The target is a response regulator receiver domain-containing protein from Sphingomonas: MADTAAFILLVEDDPDISAITTIALHLDPGFTVTSMRTATDALQHLRLCPRPDLILVDNNLPDMEGVSLVNAIAALLEEPPPIAFITAAHRAADRQRFEAAGAAGVIAKPFDPIGLAAEVRALLSRAGAVHADRSTR

The starting design is an 81-residue minibinder: SNLSPAEKMARRIRILEKMARFLALLIWPNKEDAQAEYDEIERDVEEAGDEVAAENFELVKGAYARLKRKFKRRRAARGEN

The site is a mostly hydrophobic stretch of target helix, from P15 to L27, along with the loop residues P29, P110, F111, P113 and I114. The binder's first helix reaches across both parts, while its third lies against the helical stretch. Every structure and outcome here is a prediction, with no measured affinity behind it. Each variant is made from, and compared with, the best design so far.

The first mutation, L23→V in the binder's first helix, lowers predicted affinity. Leucine lies against the target's A19 and I20, whereas the shorter valine reaches only I20. The binder's L16, W28 and L67 each lose a contact too, suggesting that leucine's length helps seat its neighbours.

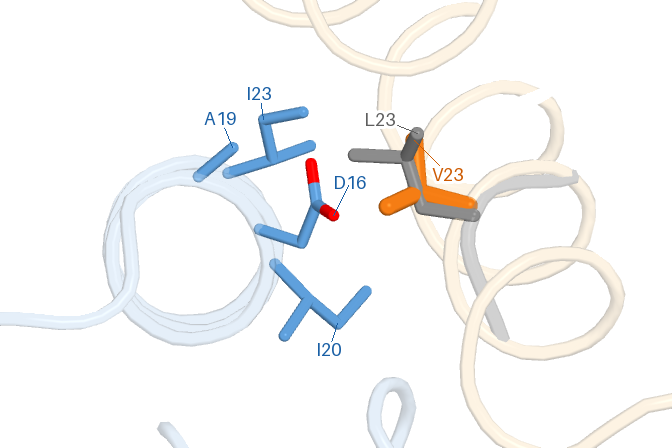
L23→V near the target's D16, A19, I20 and I23, with the old side chain gray, the new one orange and target residues blue. In every panel, a dashed line is a polar contact in that particular model; the text counts only contacts that most of the models share.

With A20→L, on the same helix, predicted affinity is lower. Alanine rests on the target's P113, and leucine adds I20, I23, A24, L27 and I114. Meanwhile the binder's R21, L23 and A24 lose their contacts with the target's I114, A19 and P113, respectively. The larger side chain probably props the surfaces apart, so touching more residues need not mean a better fit.

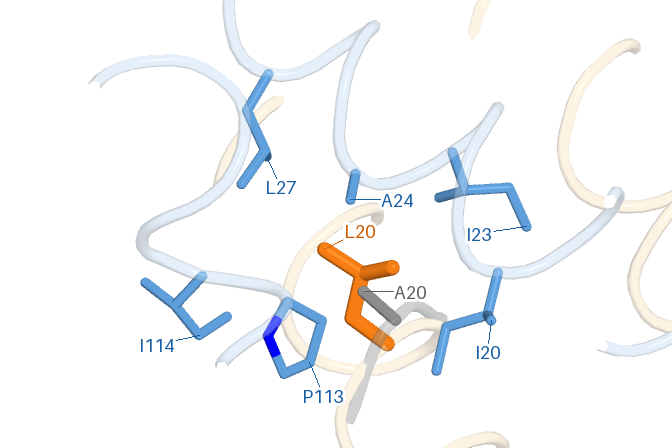
A20→L among the target's I20, I23, A24, L27, P113 and I114.

M19→F gives lower predicted affinity. Both side chains meet the target's I23, but with the rigid ring in place, the binder's N56 no longer packs against the target's H26. Flexible methionine may fit this space more easily.

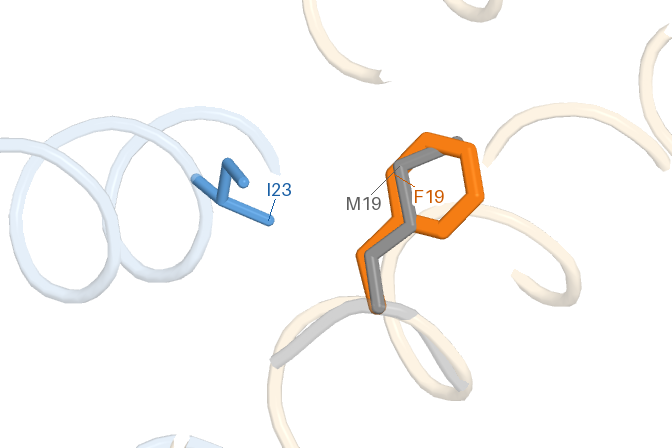
M19→F beside the target's I23.

On the third helix, A63→N reduces predicted affinity. Alanine only grazes the target's D16 and A19, while asparagine presses against D16 and hydrogen-bonds to it. That bond may not repay the cost of taking two polar groups partly out of water.

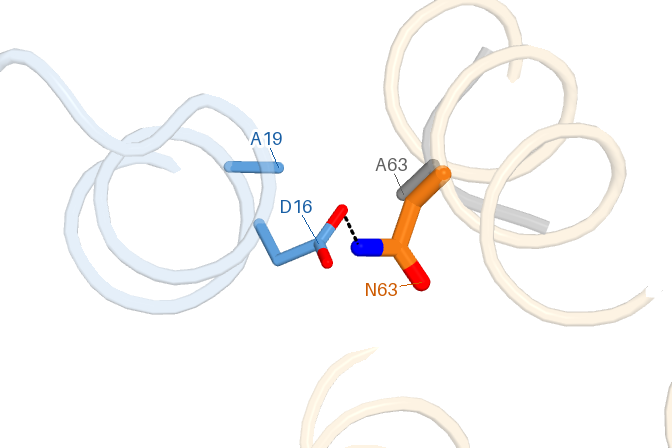
A63→N with the target's D16 and A19.

M9→V leaves predicted affinity about the same. Methionine, early in the first helix, reaches the target's P29, and valine makes no lasting contact, so this interaction appears to contribute little. The binder keeps M9.

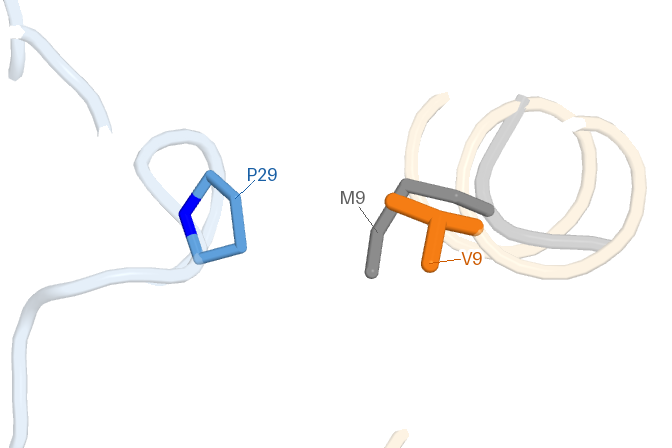
M9→V near the target's P29.

Predicted affinity is much lower with I27→F. Phenylalanine touches the target's D16 and I20 just as isoleucine does, but the binder's L16 comes away from the target's I23, and its L67 from D16. The bulky ring probably shifts how both helices sit.

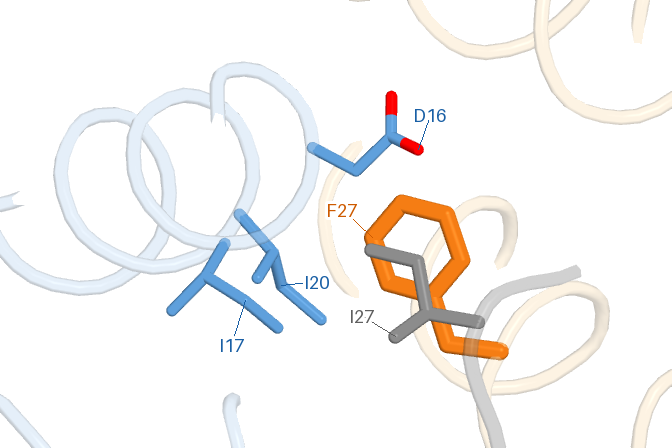
I27→F alongside the target's D16, I17 and I20.

M19→V sharply lowers predicted affinity. Valine still touches the target's I23, though the binder's L16 stops doing so. With both a ring and a short branched side chain faring worse, methionine's long, pliable shape looks like the better match. Valine is also a poorer helix former.

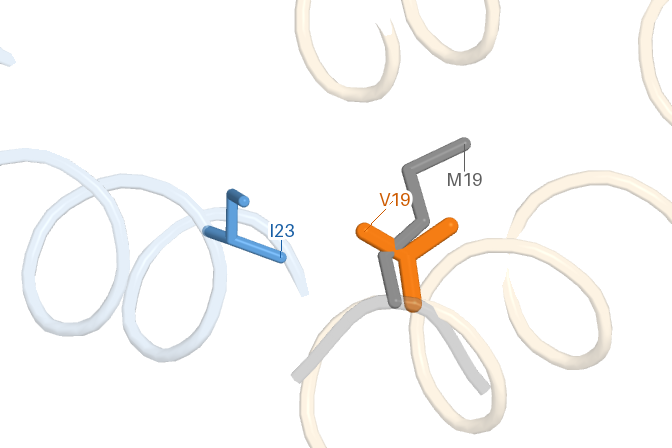
M19→V next to the target's I23.

E17→Q makes little difference to predicted affinity and is not kept. Glutamine lies against the target's L27 and I114 as glutamate does. Removing the negative charge from this first-helix position seems to do little by itself.

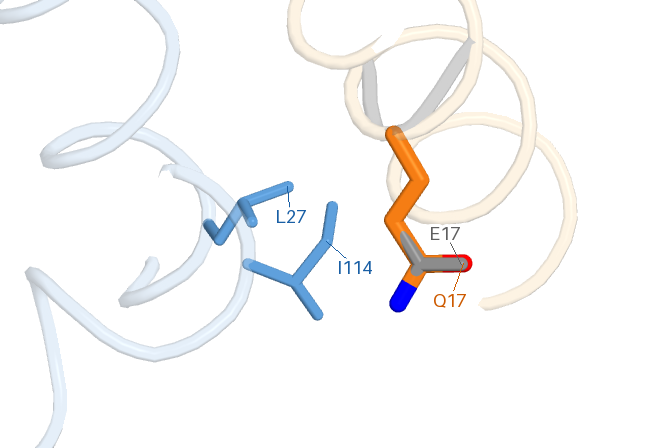
E17→Q with the target's L27 and I114.

For W28→Y, predicted affinity is roughly unchanged. Tryptophan, near the end of the first helix, spans the target's I17, I20, P110 and F111, and tyrosine retains only I17 and P110. A smaller aromatic ring is apparently enough, but it brings no gain, and W28 stays.

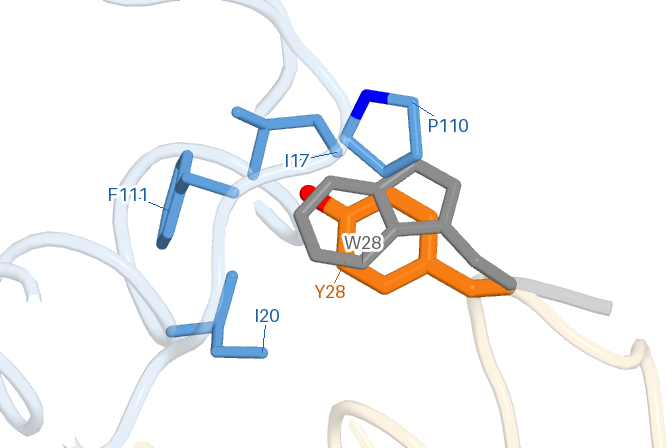
W28→Y among the target's I17, I20, P110 and F111.

N30→E raises predicted affinity and is carried forward. Neither side chain at this binder loop position makes steady contact with the target, so contacts do not explain the gain. An effect on the loop's shape or charge is possible.

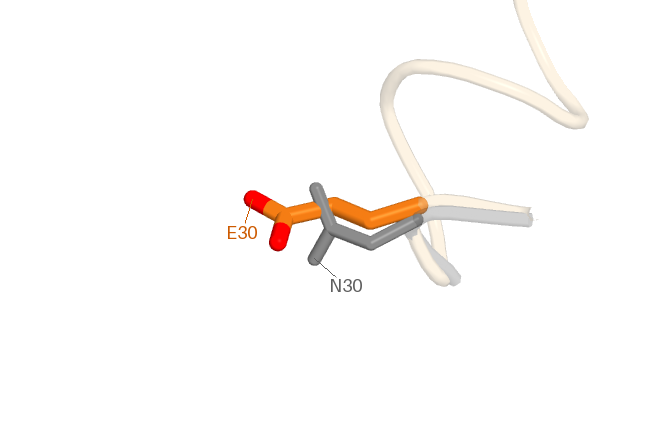
N30→E, with no target residue close enough to draw.

R66→M makes predicted affinity much lower. From the third helix, arginine packs against the target's P15 and forms a salt bridge with D16, whereas methionine only brushes them. The binder's K70 takes up a salt bridge with D16, so the acid still has a partner, and the lost packing may be part of the cost.

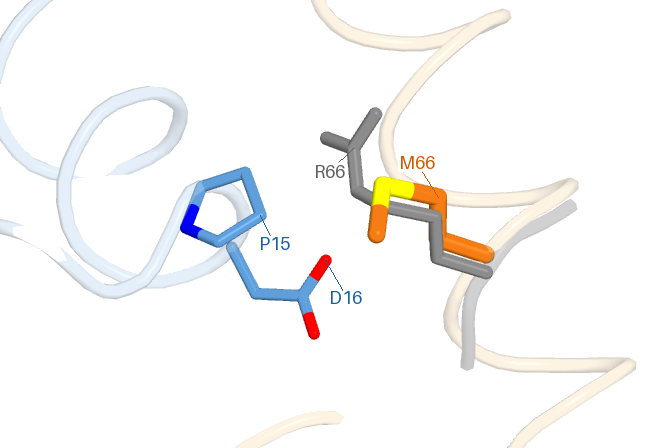
R66→M near the target's P15 and D16.

Predicted affinity is higher with E17→K, which joins N30→E in the best design so far. Lysine touches the same target residues, L27 and I114. Since neutral glutamine changed little, the positive charge may be what helps. The target's D28 and D112 lie close to those residues in sequence, although no salt bridge to them appears.

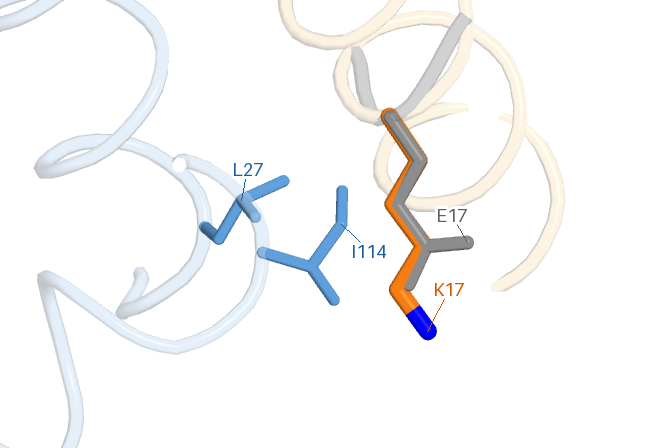
E17→K beside the target's L27 and I114.

P29→A, at the end of the binder's first helix, gives higher predicted affinity and is also kept. Neither proline nor alanine has a lasting contact with the target. Alanine may let the helix finish more comfortably next to W28, but the contacts cannot confirm that.

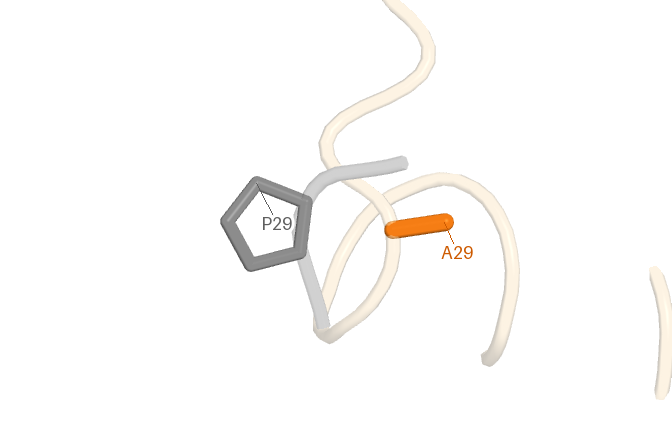
The binder's P29→A, with no target residue near enough to show.

L67→I has little effect on predicted affinity, and leucine remains. Both side chains reach from the third helix to the target's D16, which suggests that this spot accepts either branching pattern.

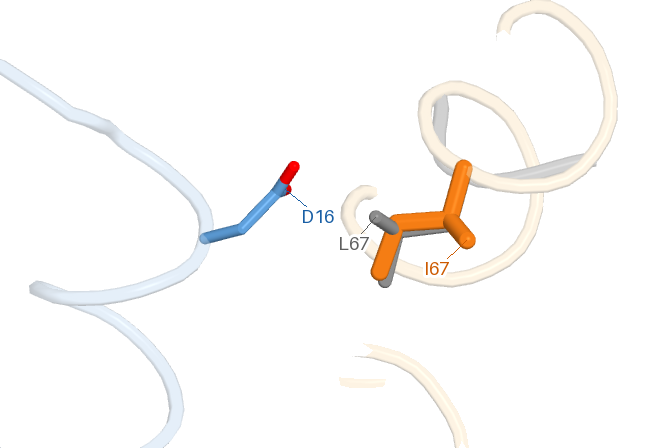
L67→I next to the target's D16.

With R66→L, predicted affinity holds about level, so arginine stays. Leucine gives up the salt bridge but keeps the packing against the target's P15, and the binder's K70 again pairs with D16. Arginine's own salt bridge thus looks replaceable, and contact with P15 may be what separates leucine from methionine. The comparison is imperfect, because this variant also carries E17→K+P29→A.

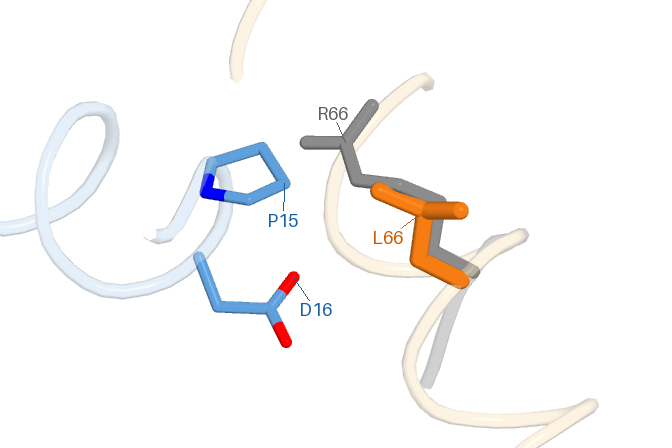
R66→L with the target's P15 and D16.

K17→R yields about the same predicted affinity and is not adopted. Arginine keeps the contacts with the target's L27 and I114, although the binder's L16 loses L27. The tie fits the idea that either long, positive side chain serves here.

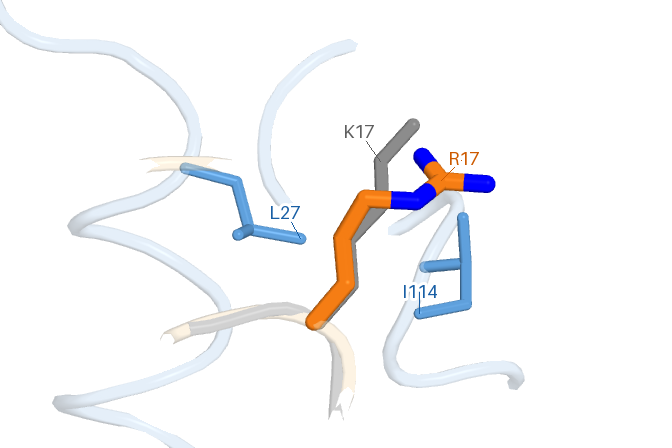
K17→R near the target's L27 and I114.

Predicted affinity barely moves with V60→Q. Both side chains only skim the target's I23 from the third helix, which is probably why a polar residue is tolerated. The binder keeps V60.

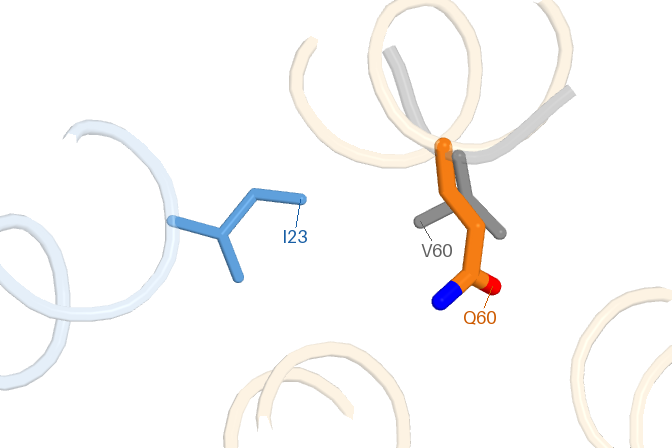
V60→Q near the target's I23.

The best design overall carries E17→K+P29→A+N30→E. Its predicted affinity is much higher than the starting design's, and its interface is modelled with confidence.

Its sequence is: SNLSPAEKMARRIRILKKMARFLALLIWAEKEDAQAEYDEIERDVEEAGDEVAAENFELVKGAYARLKRKFKRRRAARGEN

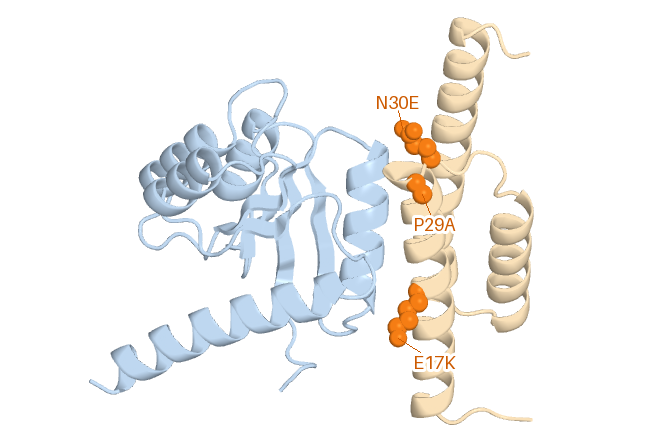
The whole final complex, with the target pale blue, the binder pale orange and the side chains that differ from the start as orange spheres.

The final contacts are nearly those of the start. Only the binder's L16 has let go of the target's I23, so losing that contact alone is unlikely to explain the earlier drops.

For this target, the predictions favor closely fitted hydrophobic side chains on the binder's first helix: methionine at 19 against the target's I23, a small alanine at 20 against P113, leucine at 23 and isoleucine at 27 around I20, and tryptophan or tyrosine at 28 against I17 and P110. The binder's I13, L16, R21, A24, N56 and L59 also sit in the interface, with N56 hydrogen-bonded to the target's H26, but none was varied.

On the third helix, they favor arginine or leucine at 66 to cover the target's P15, a positive partner for D16 from 66 or 70, and leucine or isoleucine at 67. Elsewhere in the binder, they favor lysine or arginine at 17, with alanine at 29 and glutamate at 30 just outside the interface, while 9 and 60 tolerate the swaps tried. The changes they argue against are extra bulk at 19, 20 or 27, shortening to valine at 19 or 23, asparagine at 63 and methionine at 66.